Mutations of an antibody Fv modelled against a Vagococcus DUF1659 domain-containing protein

Target sequence: MAQTAFLSHAAEIGYTSIGKKSKQQLPNLKETVESDTMVALGNLFVKLIPKDDVKLEEVVTVKRTRHQMA

Starting Fv: VH: EVQLVQSGAEVKKPGSSVKVSCKASGGTFSNYFISWVRQAPGQGLEWMGVIFVKKGKADYAQKFQGRVTITADESTSTAYMELSSLRSEDTAVYYCARDPNYDYGDPRTYWGQGTLVTVSS VL: NFMLTQPHSVSESPGKTVTISCTRSSGSIDITYVQWYQQRPGSAPTTVIYRDNKRPSGVPDRFSGSIDSSSNSASLTISGLKTEDEADYYCQSFDVSTKSMVFGGGTKLTVL

Predicted complex (target, then binder):
Amino acid sequence: MAQTAFLSHAAEIGYTSIGKKSKQQLPNLKETVESDTMVALGNLFVKLIPKDDVKLEEVVTVKRTRHQMA
Amino acid sequence: EVQLVQSGAEVKKPGSSVKVSCKASGGTFSNYFISWVRQAPGQGLEWMGVIFVKKGKADYAQKFQGRVTITADESTSTAYMELSSLRSEDTAVYYCARDPNYDYGDPRTYWGQGTLVTVSS
Amino acid sequence: NFMLTQPHSVSESPGKTVTISCTRSSGSIDITYVQWYQQRPGSAPTTVIYRDNKRPSGVPDRFSGSIDSSSNSASLTISGLKTEDEADYYCQSFDVSTKSMVFGGGTKLTVL
Repeated sequence: MAQTAFLSHAAEIGYTSIGKKSKQQLPNLKETVESDTMVALGNLFVKLIPKDDVKLEEVVTVKRTRHQMA
Repeated sequence: EVQLVQSGAEVKKPGSSVKVSCKASGGTFSNYFISWVRQAPGQGLEWMGVIFVKKGKADYAQKFQGRVTITADESTSTAYMELSSLRSEDTAVYYCARDPNYDYGDPRTYWGQGTLVTVSS
Repeated sequence: NFMLTQPHSVSESPGKTVTISCTRSSGSIDITYVQWYQQRPGSAPTTVIYRDNKRPSGVPDRFSGSIDSSSNSASLTISGLKTEDEADYYCQSFDVSTKSMVFGGGTKLTVL
């Protein structure tokens, strides 16, 4: 019987600053995080960037799960 | 099982530097995130920084930025923390800790035994 | 940059139950996992709870962890207290935006 194990969950924050696209990966999320919470995290992160004209573009999540035989 | 063994206690003068080692065994060292945490006498735990061994990339607490350097040597399975411009308030027990690794069913943080660093004139 | 606030000390009699709180000052406690560590005098910390409410092997089932989203807090509950439970207890979470561990101030548990 195959078993699954949650390994890690990270958010990739996509934003622009003065028209340039940038990405920042933020690790250590719980296995399940609400979509509204992900957007809120993205907004919090971009507010911490000390630059003008910073806009959140998207939040992409990366979840790693292992599947293996018991 | 993961074991972390740290270098011995040190007595240092103000203004000098200290480098503490943390030798790991019992796992795949390159996959580790190793944090450094200190504890002043009678005080709580204070995070200093972390290194992802595989990438050799360290991140530091703002309080220690510019004074701390965290490195790792894969050939000896050893992480290092160097703190410069020492002051008396840097007297503390310094711990290394390995972050949880779920890949092998071992979800706990593993702590080294601690290294006492005493800064006195 | 958030703080985790714990009571400085708690005490209770052998056989009773104690709960140690850990309140996050800003941002949601639900976004990352909370760990709990036990530290006896002169020793390194050891994990008693990970991922909010799970016990590593070897930790008695009288130790339990929980999250209360409405109060933005985590709790460590120790039932059937034994004198060997007398120690300092720390909660720990992650600050995702700075990639850092955040520790609570610690709670000294006395078993009278």

The site comprised target helix residues (Thr37, Leu41, Leu44, Phe45, Leu48), strand residues (Phe6 to Ser8, Gln24 to Leu26, Arg64, Arg66) and loop residues (Pro27 to Glu31, Val33). Antibody residues are marked HC (heavy chain) or LC (light chain), and unmarked residues belong to the target. Numbering is sequential along each chain.

All structures and binding changes were computational predictions, not experimental observations. Each mutant was built on, and compared with, the best design so far, termed the reference.

(1) LC Ser97Ile, in CDR-L3, made predicted binding far stronger. The starting Fv could not be placed reliably on the target, whereas LC Ile97 lay against Leu41, Leu44, Phe45 and Leu48. Replacing a small polar side chain with a branched hydrocarbon probably anchored the loop on this hydrophobic helical face. The mutant became the reference.

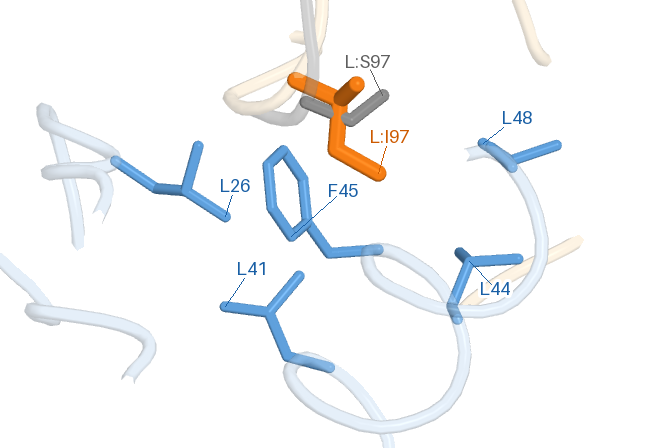
LC Ser97Ile with target Leu41, Leu44, Phe45 and Leu48, showing the old side chain in gray, the new in orange and target residues in blue. The close-ups each come from a single predicted structure, whose polar contacts are dashed; a bond that most other predictions lack is treated as absent in the text.

(2) HC Phe33Asp with HC Asp103Glu was computed to be favorable. HC position 33 made no stable target contact in either form. In CDR-H3, HC Asp103 had only grazed Leu7 and Arg66, but the glutamate packed against Leu7 and formed a salt bridge with Arg64. HC Tyr102 also gained contact with Phe6, and LC Arg51 paired with Glu31. Glutamate's extra methylene plausibly supplied the necessary reach, although neither mutation was tested alone. Both were carried forward.

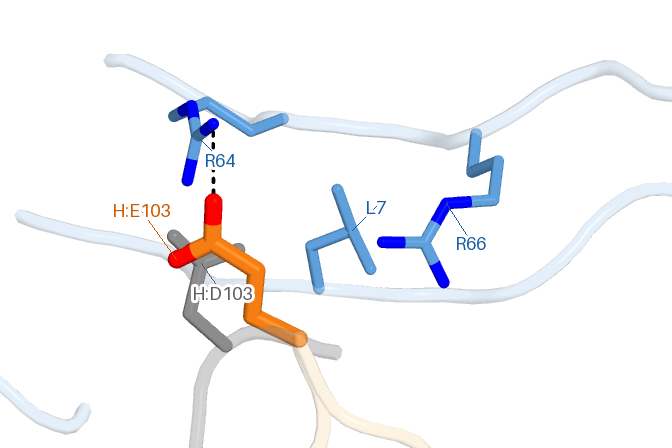
HC Asp103Glu with target Leu7, Arg64 and Arg66.

(3) LC Tyr33Arg, in CDR-L1, was expected to reduce affinity sharply. The tyrosine had rested on Lys30 and hydrogen-bonded to the Glu31 backbone. Arginine kept only a marginal contact with Lys30, and the salt bridge from LC Arg51 to Glu31 disappeared. An aromatic ring can cover the aliphatic stem of a lysine, whereas another positive charge was probably repelled. The reference was unchanged.

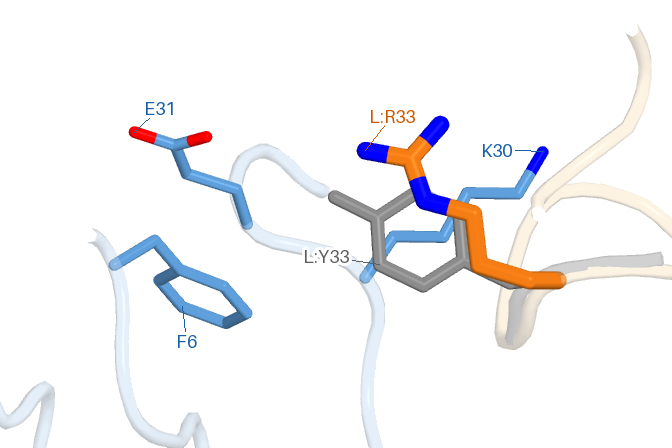
LC Tyr33Arg with target Phe6, Lys30 and Glu31.

(4) LC Ile31Asp with LC Lys99Ile gave a far poorer predicted binder. In the reference, LC Ile31 contacted Leu29, Thr37 and Leu41 and shared a main-chain hydrogen bond with Lys30, while LC Lys99 lay against Pro27. The mutant had no dependable binding mode and was discarded. A carboxylate beside largely nonpolar residues was a likely cause, but the two effects were not separated.

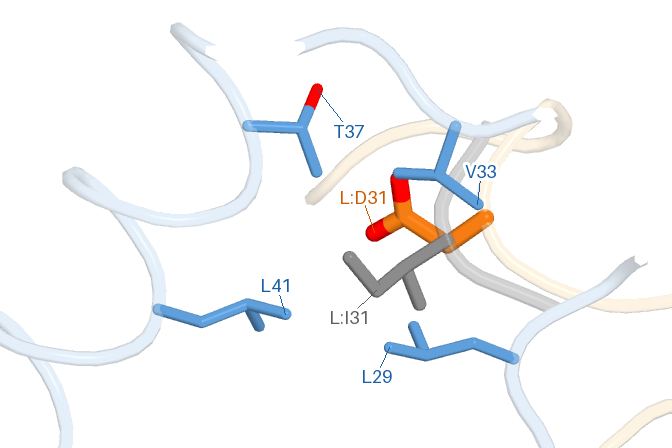
LC Ile31Asp with target Leu29, Val33, Thr37 and Leu41.

(5) LC Ile31Tyr with LC Tyr33His weakened predicted binding. LC Tyr31 kept the main-chain bond and the contacts with Thr37 and Leu41, but not Leu29. LC His33 preserved the interactions with Lys30 and Glu31 and added Phe6. However, LC Ile97 lost Leu41, suggesting that the altered CDR-L1 disturbed the neighboring hydrophobic anchor. Neither mutation was kept.

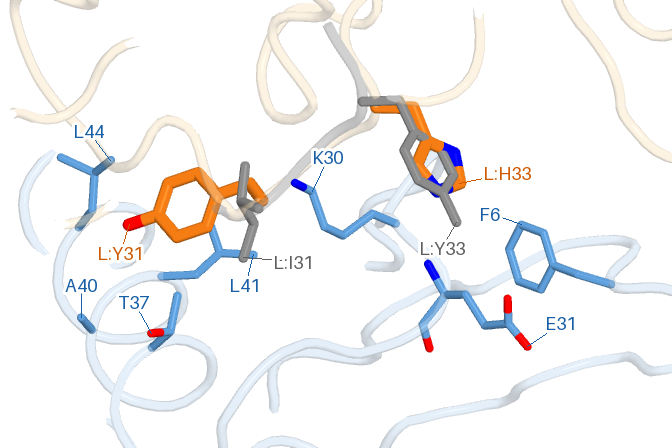
LC Ile31Tyr and LC Tyr33His with target Phe6, Lys30, Glu31, Thr37 and Leu41.

(6) LC Ile31Thr with LC Tyr33Pro was computed to be highly unfavorable. Both original residues had hydrogen-bonded to the target loop's backbone, and without them no reliable complex emerged. Threonine offers less nonpolar surface than isoleucine, while proline removes the phenolic ring and constrains the main chain. Either could have unseated CDR-L1, and the reference stood.

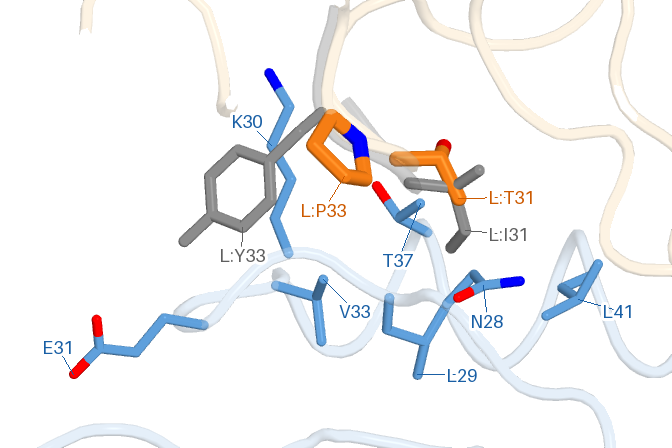
LC Ile31Thr and LC Tyr33Pro with target Leu29, Lys30, Glu31, Thr37 and Leu41.

(7) LC Ile31Arg with LC Phe94Val made predicted binding much weaker. LC Phe94, in CDR-L3, had packed against Asn28, but the mutant's placement was too uncertain to assign contacts. As in mutant 4, a charge at LC position 31 may have suited the surface around Leu41 poorly, though loss of the ring could also have contributed. The pair was dropped.

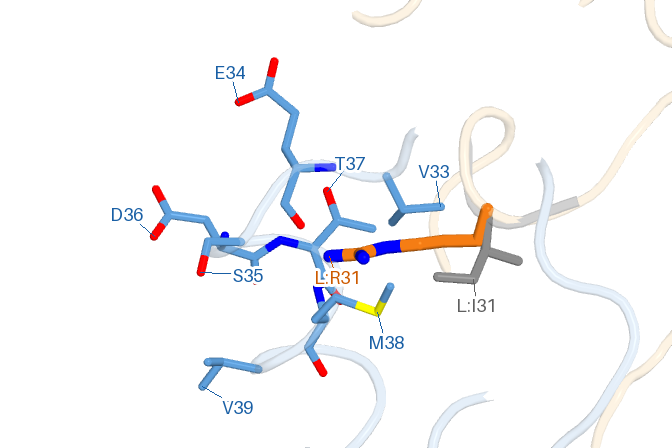
LC Ile31Arg, superimposed on the reference pose, with target residues Val33 to Val39.

(8) HC Tyr102Arg with LC Ile97Val was expected to reduce affinity. HC Tyr102 had covered Phe6 and Leu7, whereas arginine only brushed Leu7. LC Val97, one carbon smaller than isoleucine, retained Phe45 but none of the helix leucines. HC Glu103 also lost Leu7, and LC Arg51 exchanged its Glu31 salt bridge for packing and a backbone hydrogen bond at Phe6. Thinner coverage of both hydrophobic patches probably explained the decline, and the reference was retained.

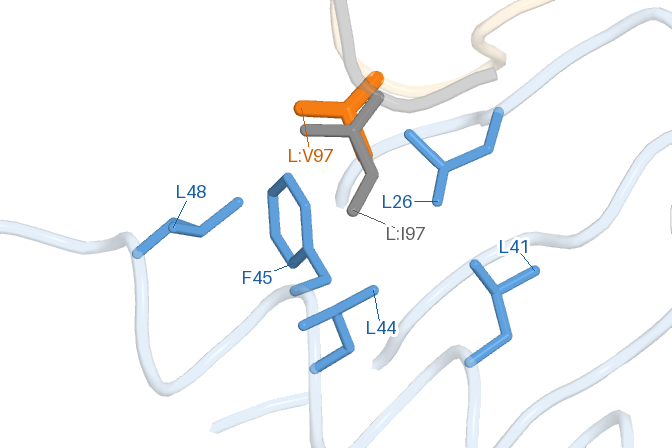
LC Ile97Val with target Leu41, Leu44, Phe45 and Leu48.

(9) LC Asp30Tyr, in CDR-L1, gave a poorer predicted binder and was not kept. The aspartate had made glancing contact with Lys30 and Val33, and the tyrosine did so only with Lys30. These contacts explained little, although removing a negative charge near the lysine may have mattered.

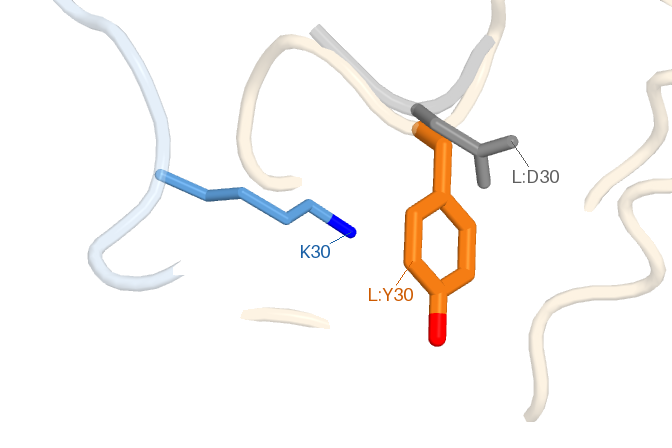
LC Asp30Tyr with target Lys30.

(10) HC Phe52Leu with LC Arg51Thr was expected to enhance affinity. HC position 52, in CDR-H2, had no persistent target contact before or after. In CDR-L2, LC Thr51 gave up the arginine's salt bridge to Glu31 and formed nothing in its place. The contacts therefore did not explain the gain, but the bridge appeared dispensable. This mutant became the reference.

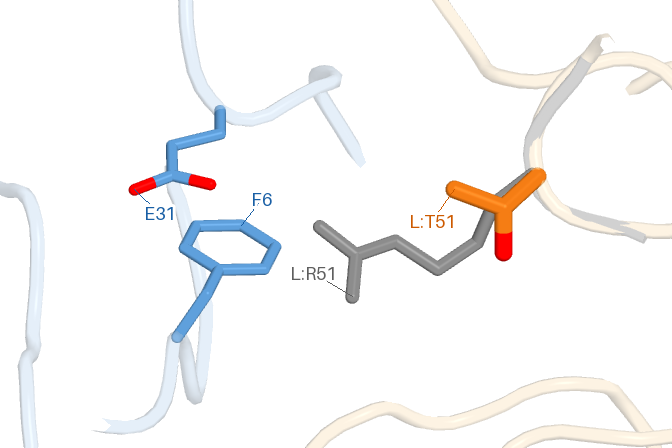
LC Arg51Thr with target Phe6 and Glu31.

(11) HC Tyr102Leu with LC Thr32Glu was computed to be strongly unfavorable. The leucine held Phe6 but no longer reached Leu7. LC position 32 remained peripheral, still skimming Asn28 and Lys30 but not Leu29, and LC Lys99 lost Pro27. Together with mutant 8, this suggested that a broad ring at HC position 102 spanned the strand patch best, though each case included a second mutation. The reference stayed.

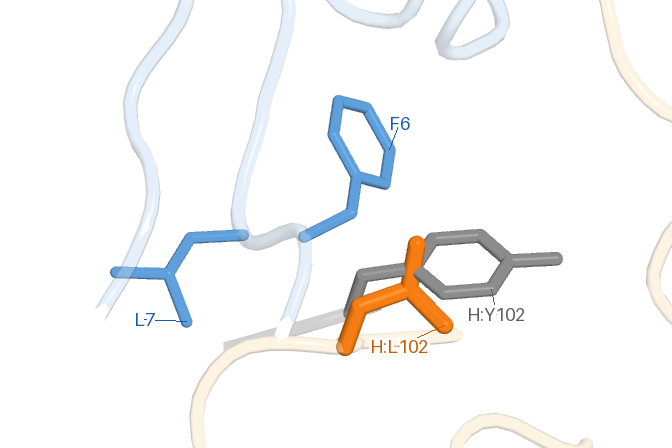
HC Tyr102Leu with target Phe6 and Leu7.

(12) LC Phe94Val alone weakened predicted binding and was not adopted. Valine scarcely reached Asn28, where the ring had packed, and LC Ile97 lost Leu41. The phenylalanine may thus have helped to position CDR-L3. The penalty was milder than in mutant 7, which implicated LC Ile31Arg there, although the references differed.

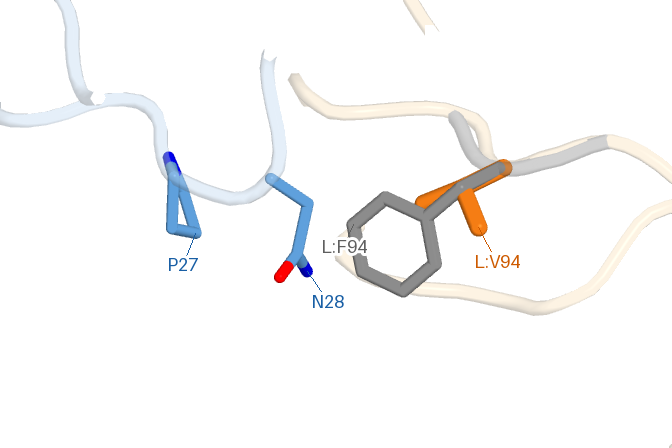
LC Phe94Val with target Pro27 and Asn28.

(13) LC Gly27Met, in CDR-L1, left predicted binding essentially unchanged. Glycine had just grazed Leu44, whereas methionine lay across Ala40, Leu41 and Leu44, and LC Asp30 gained a salt bridge with Lys30. The cost of ordering a flexible side chain, or of replacing a loop glycine, perhaps offset the added contacts. The mutation was not carried forward.

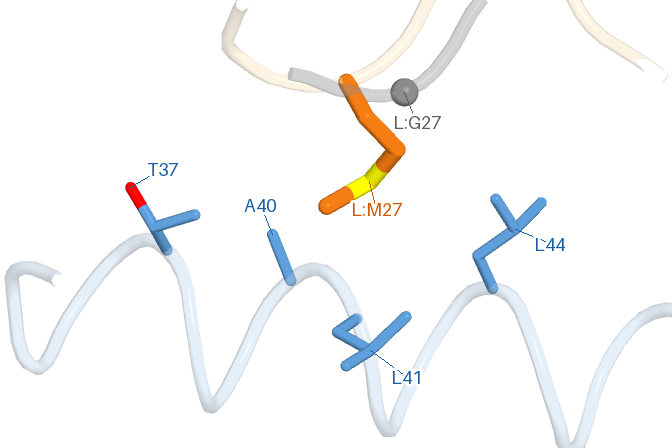
LC Gly27Met with target Thr37, Ala40, Leu41 and Leu44.

(14) LC Ile31Phe with LC Phe94Ser was computed to be about neutral. LC Phe31 kept Leu41 and the main-chain bond to Lys30 and added Thr37, while LC Ser94 relinquished Asn28. LC Ile97 gained Leu26 but lost Leu41 and Leu48, and LC Val96 also lost Leu41. The larger hydrophobe at LC position 31 may have compensated, so a ring at LC position 94 was apparently not required in every context. The reference was kept.

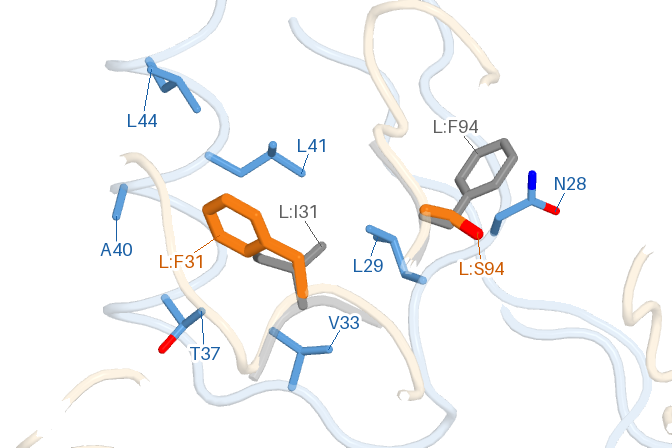
LC Ile31Phe and LC Phe94Ser with target Asn28, Leu29, Thr37 and Leu41.

(15) LC Asp30Pro with LC Phe94Met produced a much poorer predicted binder. Proline remained at the fringe of Lys30, and methionine failed to replace the ring's contact with Asn28. LC Ile29 gained Ala40 and Leu44, while LC Val96 lost Leu41. Proline may have reshaped CDR-L1 as well as removing a useful charge, but its effect was not isolated. Both mutations were discarded.

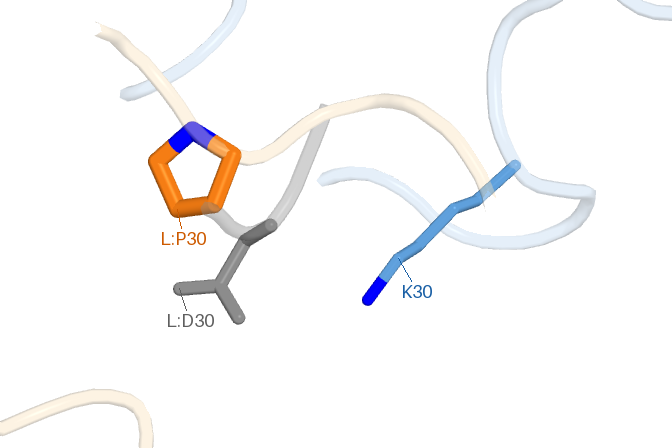
LC Asp30Pro with target Lys30.

(16) LC Ile29Leu with LC Lys99Val had little effect on expected affinity. LC position 29 lost only a faint contact with Lys30, and valine lay against Pro27 as lysine had. That contact probably depended on aliphatic carbons rather than on charge. The reference was not replaced.

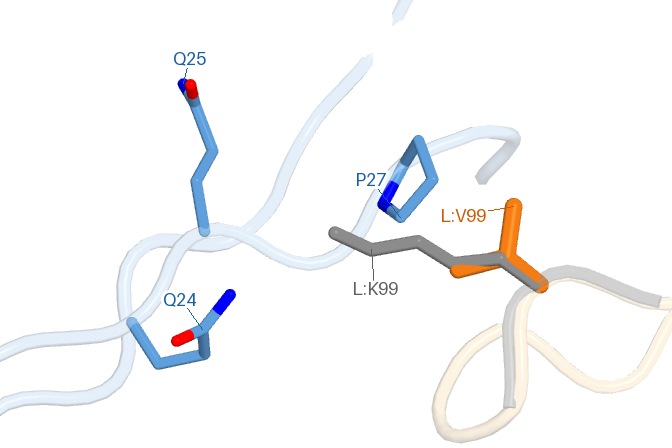
LC Lys99Val with target Gln24, Gln25 and Pro27.

The best design overall was mutant 10, which carried HC Phe33Asp, HC Phe52Leu, HC Asp103Glu, LC Arg51Thr and LC Ser97Ile. Its interface was modelled with confidence, and its predicted binding was far stronger than that of the starting Fv.

Final Fv: VH: EVQLVQSGAEVKKPGSSVKVSCKASGGTFSNYDISWVRQAPGQGLEWMGVILVKKGKADYAQKFQGRVTITADESTSTAYMELSSLRSEDTAVYYCARDPNYEYGDPRTYWGQGTLVTVSS VL: NFMLTQPHSVSESPGKTVTISCTRSSGSIDITYVQWYQQRPGSAPTTVIYTDNKRPSGVPDRFSGSIDSSSNSASLTISGLKTEDEADYYCQSFDVITKSMVFGGGTKLTVL

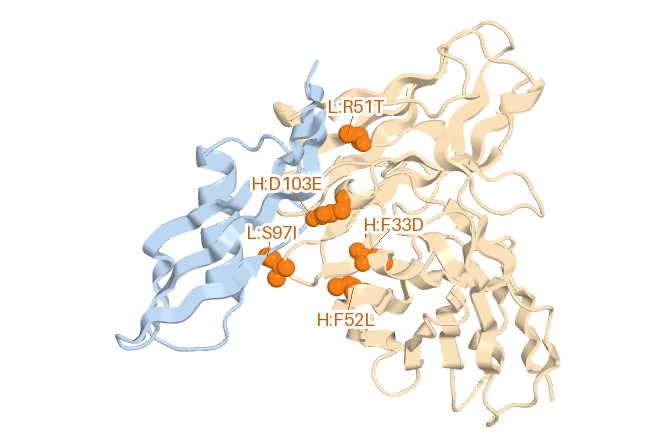
The final complex, with the target in pale blue, the Fv in pale orange and side chains differing from the start as orange spheres.

Above all, the predictions favored hydrophobic coverage of the target helix: LC Ile97 on Leu41, Leu44, Phe45 and Leu48, supported by LC Val96 and a nonpolar residue such as isoleucine at LC position 31. Along the target loop, the preferred design used backbone-directed hydrogen bonds from LC Ile31 and LC Tyr33, a salt bridge from LC Asp52 to Lys30, the LC Phe94 ring on Asn28, and aliphatic contact between LC position 99 and Pro27. At the strands, the predictions favored aromatic HC Tyr102 across Phe6 and Leu7, beside an acid long enough to reach Arg64, HC Glu103.

They disfavored arginine at LC position 33 and replacement of LC Asp30 by tyrosine. On the evidence of paired mutations only, they also disfavored charged or small polar residues at LC position 31 and proline at LC position 30 or 33. Extra packing at the edge of the helix brought no predicted benefit.